# Side-chain changes in an antibody Fv against a rhodanese domain

The starting design was an antibody Fv modelled against a rhodanese domain-containing protein from unclassified Chloroflexota.

Target sequence, possibly one domain of the protein: MSEEPFIELEPEEAATMLDEGRLTVIDVRQPYEYTSGHIEDATLVPIEGLYSFARSLAEQNLAKDAPIMFVCAVGQRSAAAAEVAAIAGFTSVYNLAGGMSNWTYTGLPVVRGN

Starting design: VH: DVQLKQSGPGLVQPSQSLSITCTVSGFSLTKYSVHWVRQSPGKGLEWLGVIDPKGGTDYNAAFISRLTISKDNSKSQVFFKMNSLQANDTGIYYCGRQGRIGSMDYWGQGTSVTVSS VL: DIQMTQTTSSLSASLGDRVTISCRASQDIGRFLNWYQQKPDGTVKLLIYYASRLESGVPSRFSGSGSGTDYSLTISNLEQEDIATYFCQQVDTMPYTFGGGTKLEIK

Modelled complex:
């Protein structure tokens, strides 16, 4: 089995890193999904096409060694986003395992709106 | 060894449904997406859809009204069902495991489908 | 949908030759393009992903290049086993469309 270019994070592990100020969260869902509930301080960068996403990610001007976690509803769109980030040269790339569905099931905090 | 083995009928009557089972080994359907493509003399290779590890699907819009992709993780099986077949649906249908950057890194052997009319 | 065009449908070359197969996208796909080999018996193998990255186990005589809308697959030192049809596929945006294929024959 090939190693993935990113690390899957379980919700509790991700929450710990967030509490320590050690994780940037990129939510790749659609705006209506984001406004209905998201991780506090997550930046919304929707993924439709991989190339347009790569450009949108570059516009965030994040350091290439910054720890970045990608999030979607159940983890699949954000895994694609994480792969694109690795191609773009980001070296500390994470995916939230099970997405917002797993985050919510675990009982972790969710905020609404922008 | 990664393998995808396909079964299903080779001859289908017009307006009937096509069902193909793709049985996988050497990897888990809980970790890999599986794509479906077909190859026909008139249109070459066409991407039909994908099912992801959590069971989410995306379909080519041209087929979404009559195509369902599903799976049974415990049986290592992916199911392809397409309704209302017509003569131009004749072709070879493939399942394939998703590799890096959306690629299909392993392909099934293909299921030859003829729609008589 | 993004259209993928392989203008050359058939190509003949000699053993040991260098051949180049072209693929053009209807829009900039940012190198999100993969190449496949389909043998005469129908078996299909991934050769190149992300325009230029060689898949594990693929001989190094295969290489990919290109950006924007224009992409190429190059086979150096052509061997008998390279008789096949070669397809490009864009994976930028679903549906992940394929080129029409280029059939390579050894003369």
């Amino acid at each position: 089995m090939s190693e993935e270019p990113f690390i899957e994070l379980e919700p509790e592990e991700a929450a710990t890193m967030l509490d320590e100020g050690r994780l940037t969260v990129i939510d790749v869902r659609q705006p209506y999904e984001y406004t209905s509930g998201h991780i506090e301080d997550a930046t919304l960068v929707p993924i439709e096409g991989l190339y347009s996403f790569a450009r949108s990610l570059a516009e965030q001007n994040l350091a290439k060694d910054a720890p970045i976690m990608f999030v979607c509803a159940v983890g699949q769109r954000s895994a694609a986003a994480a792969e694109v980030a690795a191609i773009a040269g980001f070296t500390s790339v994470y995916n939230l395992a099970g997405g917002m569905s797993n985050w919510t099931y675990t009982g972790l905090p969710v905020v609404r709106g922008n | 060894d990664v393998q995808l083995k396909q079964s299903g009928p080779g001859l289908v009557q017009p307006s009937q449904s096509l069902s193909i089972t793709c049985t996988v080994s050497g990897f888990s359907l809980t970790k890999y997406s599986v794509h479906w493509v077909r190859q026909s003399p008139g249109k070459g290779l066409e991407w039909l859809g994908v099912i992801d590890p959590k069971g989410g699907t995306d379909y080519n819009a041209a087929f979404i009204s009559r195509l369902t992709i599903s799976k049974d993780n415990s049986k290592s099986q992916v199911f392809f069902k397409m309704n209302s077949l017509q003569a131009n649906d004749t072709g070879i249908y493939y399942c394939g495991r998703q590799g890096r950057i959306g690629s299909m890194d392993y392909w099934g052997q293909g299921t030859s489908v003829t729609v008589s009319s | 949908d993004i259209q993928m065009t392989q203008t050359t449908s058939s190509l003949s070359a000699s053993l040991g030759d260098r051949v180049t197969i072209s693929c053009r996208a209807s829009q900039d796909i940012g190198r999100f393009l993969n190449w496949y080999q389909q043998k005469p018996d129908g078996t299909v193998k991934l050769l190149i992903y992300y325009a230029s990255r060689l898949e594990s186990g693929v001989p190094s005589r295969f290489s990919g290049s290109g950006s924007g809308t224009d992409y190429s697959l190059t086979i150096s030192n052509l061997e008998q086993e390279d008789i096949a049809t070669y397809f490009c596929q864009q994976v930028d945006t679903m549906p992940y469309t394929f080129g029409g294929g280029t059939k390579l024959e050894i003369k």

Numbering runs sequentially along each chain, without an antibody scheme. The light chain sat against a helical surface of the target, with its Asp28, Phe32 and Asp92 gathered around target Leu50 and Tyr51, and its Tyr50 on target Ile87. Heavy-chain Ile101 lay on target Glu83 and Ile87, while heavy-chain Arg100, Asp52 and Lys54 reached target Glu3, Gln76 and Val74, respectively. All structures and outcomes here were computed, and none was confirmed by experiment.

## 1. Heavy-chain Ile101

The first round changed heavy-chain Ile101 to Leu in CDR-H3. The isoleucine had packed against target Glu83 and Ile87, with a backbone hydrogen bond to Glu83. The variant ranked worse than the starting baseline. Leucine kept these contacts, but light-chain Asp28 lost its hydrogen bond to target Tyr51 while heavy-chain Lys54 met target Gly98. The different branching may have shifted the Fv.

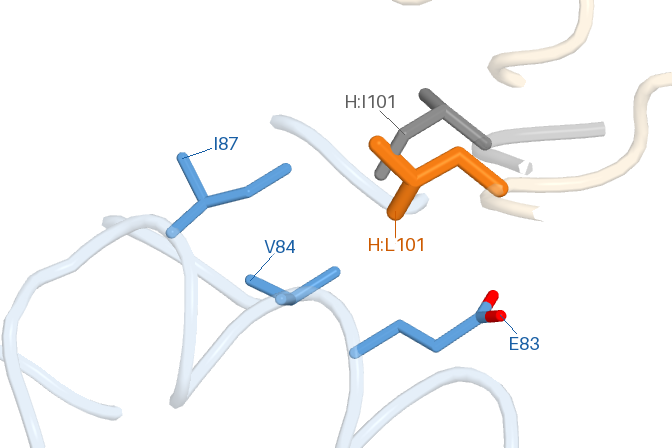
Heavy-chain Ile101 to Leu, with the old side chain gray, the new one orange, and target Glu83, Val84 and Ile87 blue. Here and below, any dashes link polar atoms that lie close in one sampled model; the text goes by what most predictions agree on, which may be fewer bonds.

## 2. CDR-H3 and CDR-L2

Heavy-chain Arg100 to Lys and Ile101 to Phe accompanied light-chain Tyr50 to Gln. The arginine had hydrogen-bonded to the target Glu3 backbone, and the other two had shared target Ile87. This design came out far behind in the prediction, without a reliable placement. Crowding by phenylalanine or loss of the tyrosine ring could have contributed.

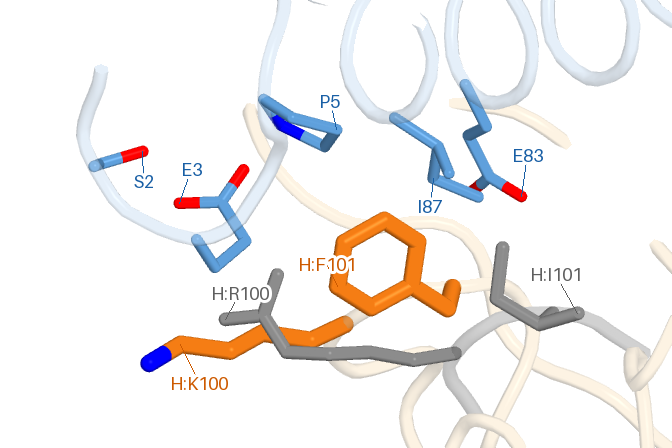
Heavy-chain Arg100 to Lys and Ile101 to Phe near target Glu3, Glu83 and Ile87.

## 3. Light-chain Gly30

Light-chain Gly30 to Met altered a CDR-L1 residue that only grazed target Tyr51. It ranked far worse, and the Fv could not be placed with confidence. The loop probably needed either glycine's small size or its unusual backbone freedom.

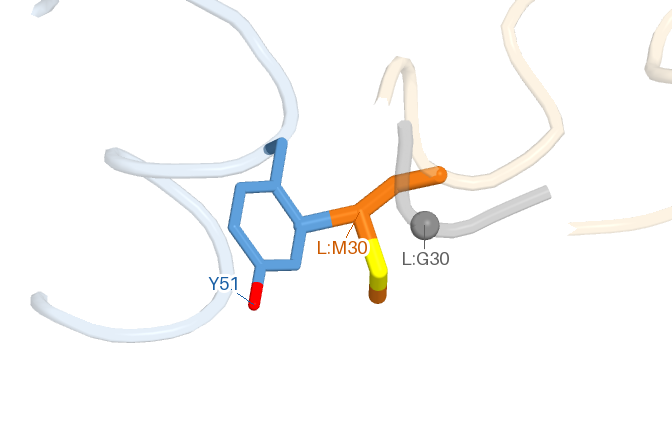
Light-chain Gly30 to Met beside target Tyr51.

## 4. CDR-H3, CDR-L2 and CDR-L3

Heavy-chain Arg100 to Ser and light-chain Tyr50 to Pro replaced partners of target Glu3 and Ile87, while light-chain Asp92 to Asn altered a residue hydrogen-bonded to the backbone of target Leu50 and Tyr51. The combination fell far behind the baseline. No dependable arrangement emerged; proline may have distorted its loop, and neutral asparagine may have suited the target backbone less well.

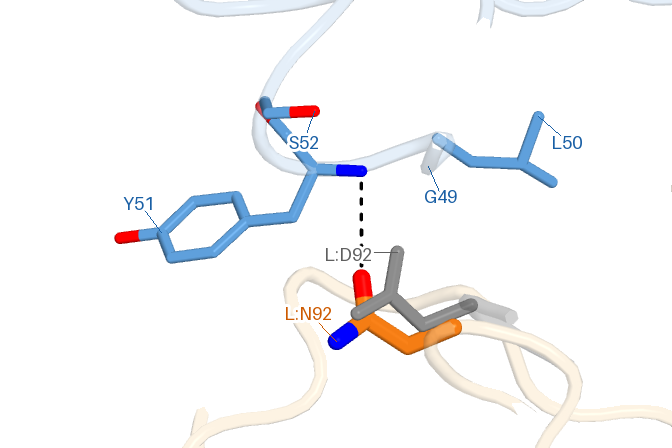
Light-chain Asp92 to Asn with target Gly49, Leu50, Tyr51 and Ser52.

## 5. Light-chain Ile29

Light-chain Ile29 to Leu reshaped a residue in marginal contact with target Tyr51. The ranking was essentially unchanged, and the baseline stayed. Leucine remained peripheral, and new packing elsewhere, of heavy-chain Pro53 on target Gln76 and light-chain Asp92 on target Tyr51, brought no evident benefit.

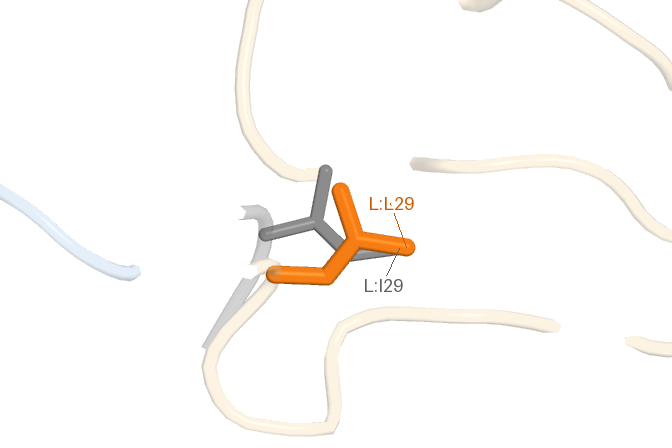
Light-chain Ile29 to Leu, with no target residue near enough to draw.

## 6. Light-chain Ile29, Gly30 and Thr93

The light chain received Ile29 to Val, Gly30 to Ala and Thr93 to Tyr. The first two sites had brushed target Tyr51, and the third target Gly49. The result ranked far worse and had no trustworthy orientation. Round 3 made the lost glycine a plausible cause, though it was not isolated here.

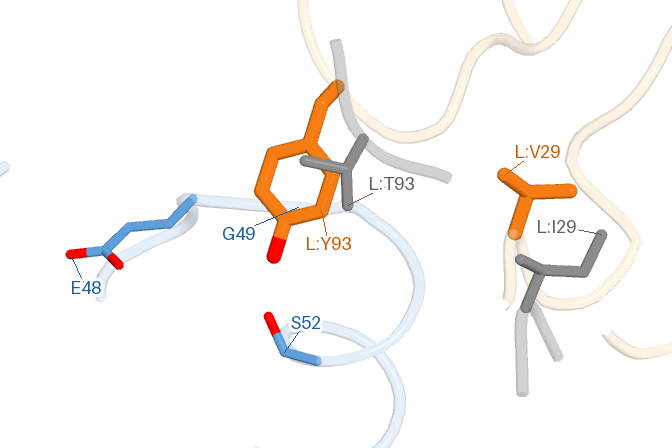
Light-chain Thr93 to Tyr and Ile29 to Val with target Glu48, Gly49 and Ser52.

## 7. Light-chain Ile29, Gly30 and Val91

Light-chain Ile29 to Ala, Gly30 to Glu and Val91 to Leu replaced residues at the fringe of target Tyr51 and Leu50. The prediction put this variant far behind and left its position uncertain. Such lightly contacting residues may have mattered through the loop shapes they supported.

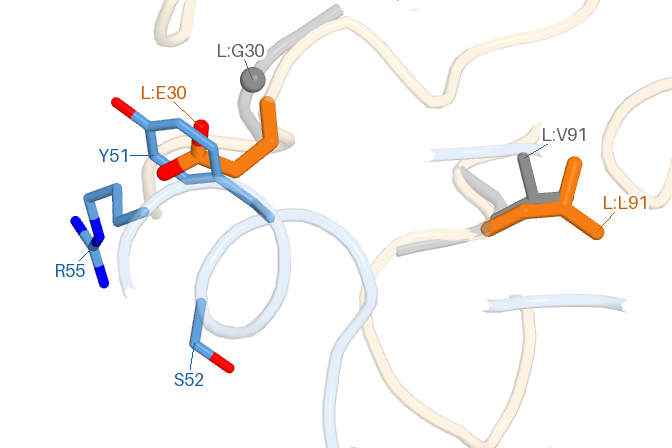
Light-chain Gly30 to Glu and Val91 to Leu, overlaid on the earlier pose, with target Tyr51, Ser52 and Arg55.

## 8. Light-chain Asp28, Phe32 and Thr93

This round combined light-chain Asp28 to Glu, Phe32 to Leu and Thr93 to Met. On the target, the aspartate had hydrogen-bonded to Tyr51, the phenylalanine had covered Leu50, Tyr51 and Val84, and the threonine had skimmed Gly49. The design ranked worse. Glutamate kept the bond and methionine packed against Gly49, but leucine did not reach Val84, suggesting that this hydrophobic patch preferred the larger ring.

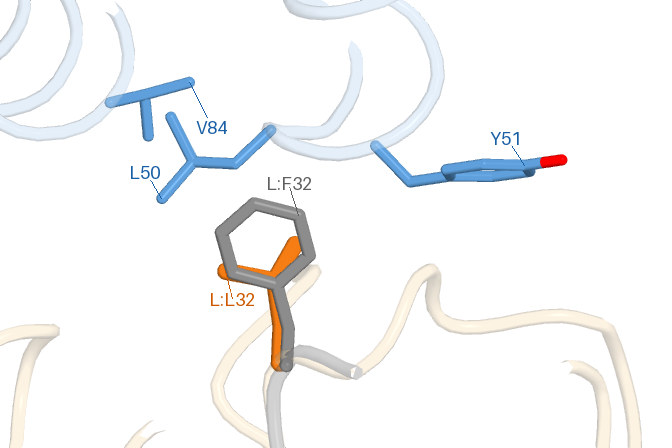
Light-chain Phe32 to Leu with target Leu50, Tyr51 and Val84.

## 9. CDR-H3 and light-chain Phe32

Heavy-chain Arg100 to Asn and Ile101 to His altered the partners of target Glu3, Glu83 and Ile87, while light-chain Phe32 to Arg replaced the ring on target Leu50, Tyr51 and Val84. The variant came out far behind, with no settled placement. Polar groups probably suited the two hydrophobic contact sites poorly.

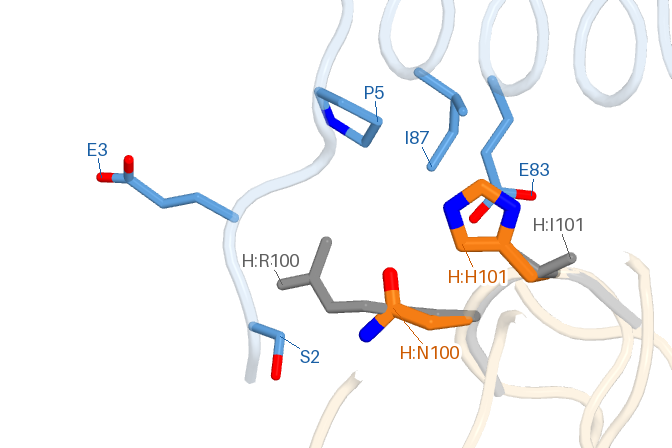
Heavy-chain Arg100 to Asn and Ile101 to His, overlaid on the earlier pose, near target Glu3, Glu83 and Ile87.

## 10. CDR-H1, CDR-H2 and CDR-L2

Heavy-chain Ser33 to Gly and Asp52 to Trp were joined by light-chain Glu55 to Gln. Only the aspartate had made steady contact, against target Gln76. The design ranked better, and all three changes entered the baseline. Tryptophan also lay against Gln76, perhaps offering a broader surface, while the other two sites still lacked steady contact. Their separate contributions remained unknown.

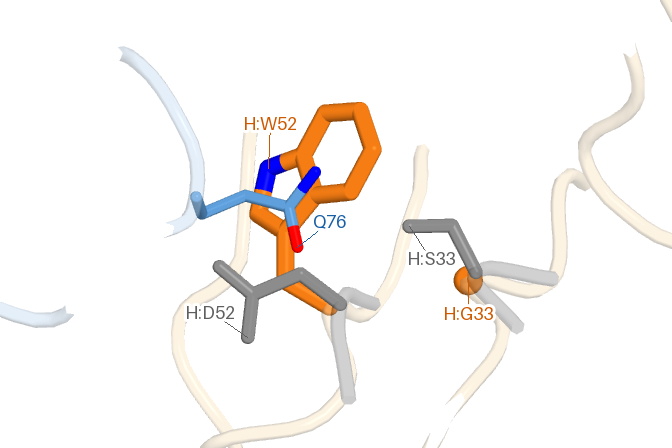
Heavy-chain Asp52 to Trp and Ser33 to Gly with target Gln76.

## 11. CDR-H1, CDR-H3 and CDR-L1

Heavy-chain Gly26 to Ser and Asp105 to Glu came with light-chain Gly30 to Ala. The first site had no consistent contact, and the others lightly touched target Ser2 and Tyr51, respectively. Against the new baseline, the variant ranked far worse. Its placement was unreliable, as in every earlier replacement of light-chain Gly30, so even a methyl group there may have been too much.

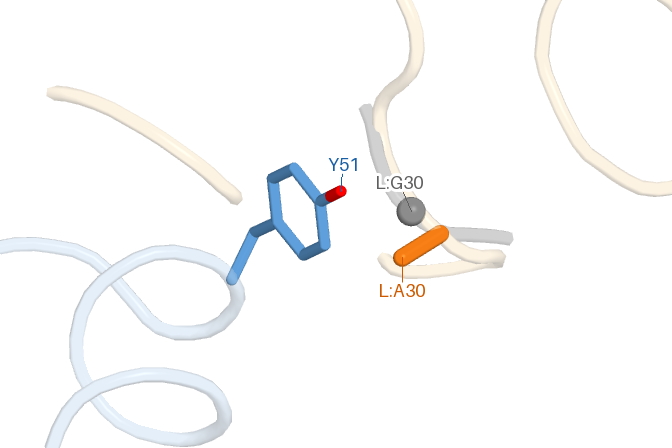
Light-chain Gly30 to Ala beside target Tyr51.

## 12. CDR-H2 and light-chain Ile29

The changes were heavy-chain Lys54 to Ile and Asp58 to Gly, with light-chain Ile29 to Val. Lysine had rested on target Val74, aspartate had no regular partner, and the light-chain isoleucine had grazed target Tyr51. This set came out behind in the prediction. The contacts were much as before and did not explain the decline.

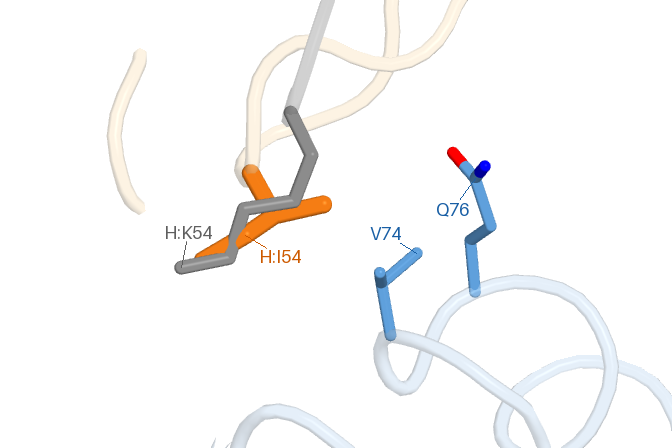
Heavy-chain Lys54 to Ile near target Val74 and Gln76.

## 13. Light-chain Phe32, Asp92 and Thr93

Light-chain Phe32 to His, Asp92 to Glu and Thr93 to Tyr altered the packing and hydrogen-bonding partners of target Leu50 and Tyr51, along with a slight contact at target Gly49. The design ranked far worse, and no confident complex formed in the model. Histidine's polarity or glutamate's extra length may have disturbed a close fit.

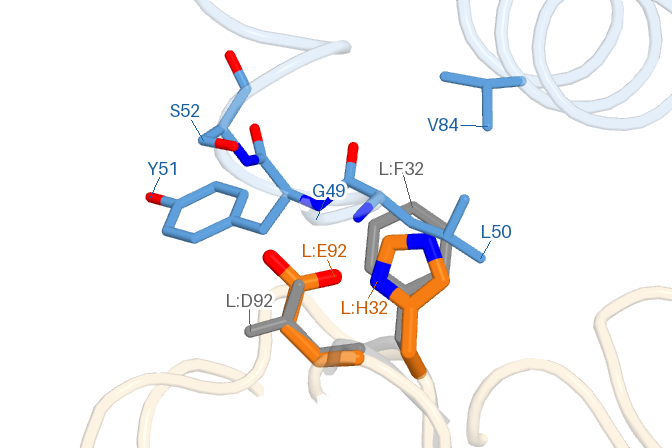
Light-chain Phe32 to His and Asp92 to Glu, overlaid on the earlier pose, with target Leu50, Tyr51 and Val84.

## 14. Heavy-chain Arg100

Heavy-chain Arg100 to Phe was made alone. In the current baseline, the arginine only skimmed target Glu3, Pro5 and Glu83. The variant came out ahead and became the baseline. Phenylalanine packed against target Pro5, Glu83 and Ile87, and light-chain Phe32 gained contact with target Ala54. Despite the nearby acid, this site apparently favored a ring resting on nonpolar atoms over a flexible, positively charged chain.

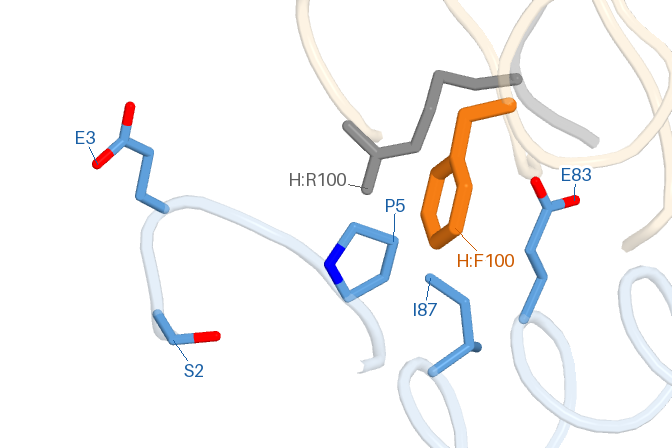
Heavy-chain Arg100 to Phe with target Glu3, Pro5, Glu83 and Ile87.

## 15. Heavy-chain Lys54, Gln98 and Gly102

The heavy chain received Lys54 to Asn, Gln98 to Lys and Gly102 to Ala. By then the lysine only brushed target Val74 and Gly98; the glutamine had no steady contact, and the glycine grazed target Glu83. The set ranked better and was carried forward. Heavy-chain Lys98 formed a salt bridge with target Glu83, while the other two stayed peripheral. Charge pairing was a likely explanation, although no variant tested it alone.

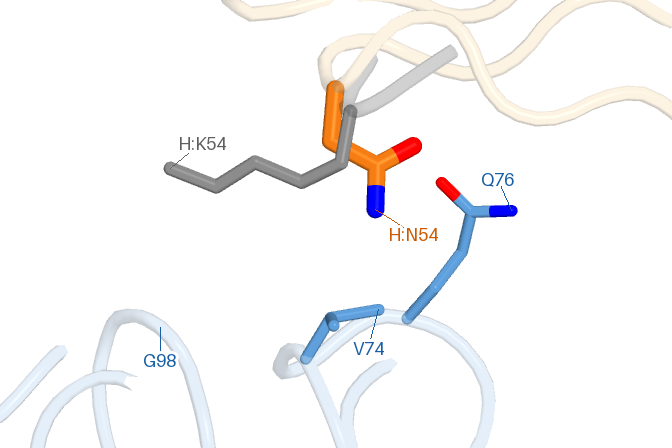
Heavy-chain Lys54 to Asn with target Val74, Gln76 and Gly98.

## 16. CDR-H3, CDR-L1 and CDR-L3

Heavy-chain Ile101 to Arg, over target Glu83 and Ile87, was combined with light-chain Gly30 to Tyr, beside target Tyr51, and light-chain Asp92 to Trp, on the target Leu50 and Tyr51 backbone. The variant finished far behind and could not be positioned reliably. Each change added bulk, and tryptophan removed a hydrogen-bonding carboxylate, so any of them could have been responsible.

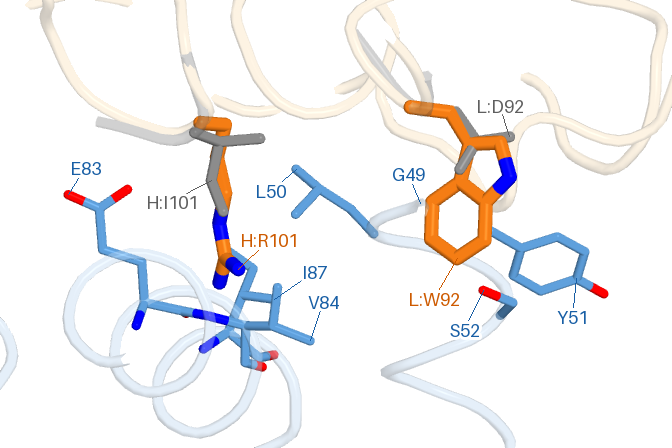
Heavy-chain Ile101 to Arg and light-chain Asp92 to Trp, overlaid on the earlier pose, with target Leu50, Tyr51, Glu83 and Ile87.

## 17. CDR-H2 and CDR-L2

Heavy-chain Trp52 to Leu replaced the ring on target Gln76, while light-chain Tyr50 to His and Arg53 to Glu replaced two residues then packed against target Ile87. The design ranked worse. Leucine and histidine kept their partners, but glutamate scarcely reached Ile87. Smaller packing surfaces may have outweighed the gains of heavy-chain Asn54, which hydrogen-bonded to the target Val74 backbone and met target Gln76.

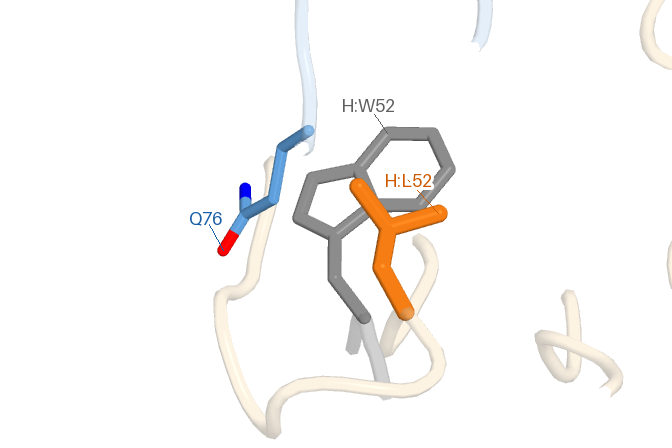
Heavy-chain Trp52 to Leu beside target Gln76.

## The final design and the target's preferences

The best design came from round 15 and ranked far better than the start, with a confidently predicted interface. It carried heavy-chain Ser33 to Gly, Asp52 to Trp, Lys54 to Asn, Gln98 to Lys, Arg100 to Phe and Gly102 to Ala, plus light-chain Glu55 to Gln.

Final design: VH: DVQLKQSGPGLVQPSQSLSITCTVSGFSLTKYGVHWVRQSPGKGLEWLGVIWPNGGTDYNAAFISRLTISKDNSKSQVFFKMNSLQANDTGIYYCGRKGFIASMDYWGQGTSVTVSS VL: DIQMTQTTSSLSASLGDRVTISCRASQDIGRFLNWYQQKPDGTVKLLIYYASRLQSGVPSRFSGSGSGTDYSLTISNLEQEDIATYFCQQVDTMPYTFGGGTKLEIK

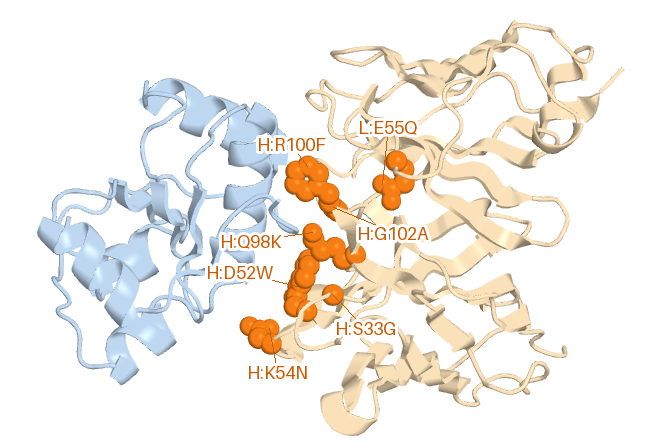
The final complex, with the target pale blue, the binder pale orange and side chains that differ from the start as orange spheres.

The predictions favored covering two helical patches. Around target Leu50 and Tyr51, they favored the original light-chain residues: aromatic Phe32 for packing, Asp28 and Asp92 for hydrogen bonds, and glycine at position 30. Around target Glu83 and Ile87, they favored an aromatic ring at heavy-chain 100 and isoleucine at heavy-chain 101, where even leucine ranked worse. Grouped changes gave less direct support for a positive charge at heavy-chain 98, a broad ring at heavy-chain 52 against target Gln76, and the large side chains of light-chain Tyr50 and Arg53 on target Ile87.

The predictions disfavored every tested replacement of light-chain Gly30, as well as combinations that altered light-chain Asp92 or put polar or charged side chains at light-chain 32 or heavy-chain 101.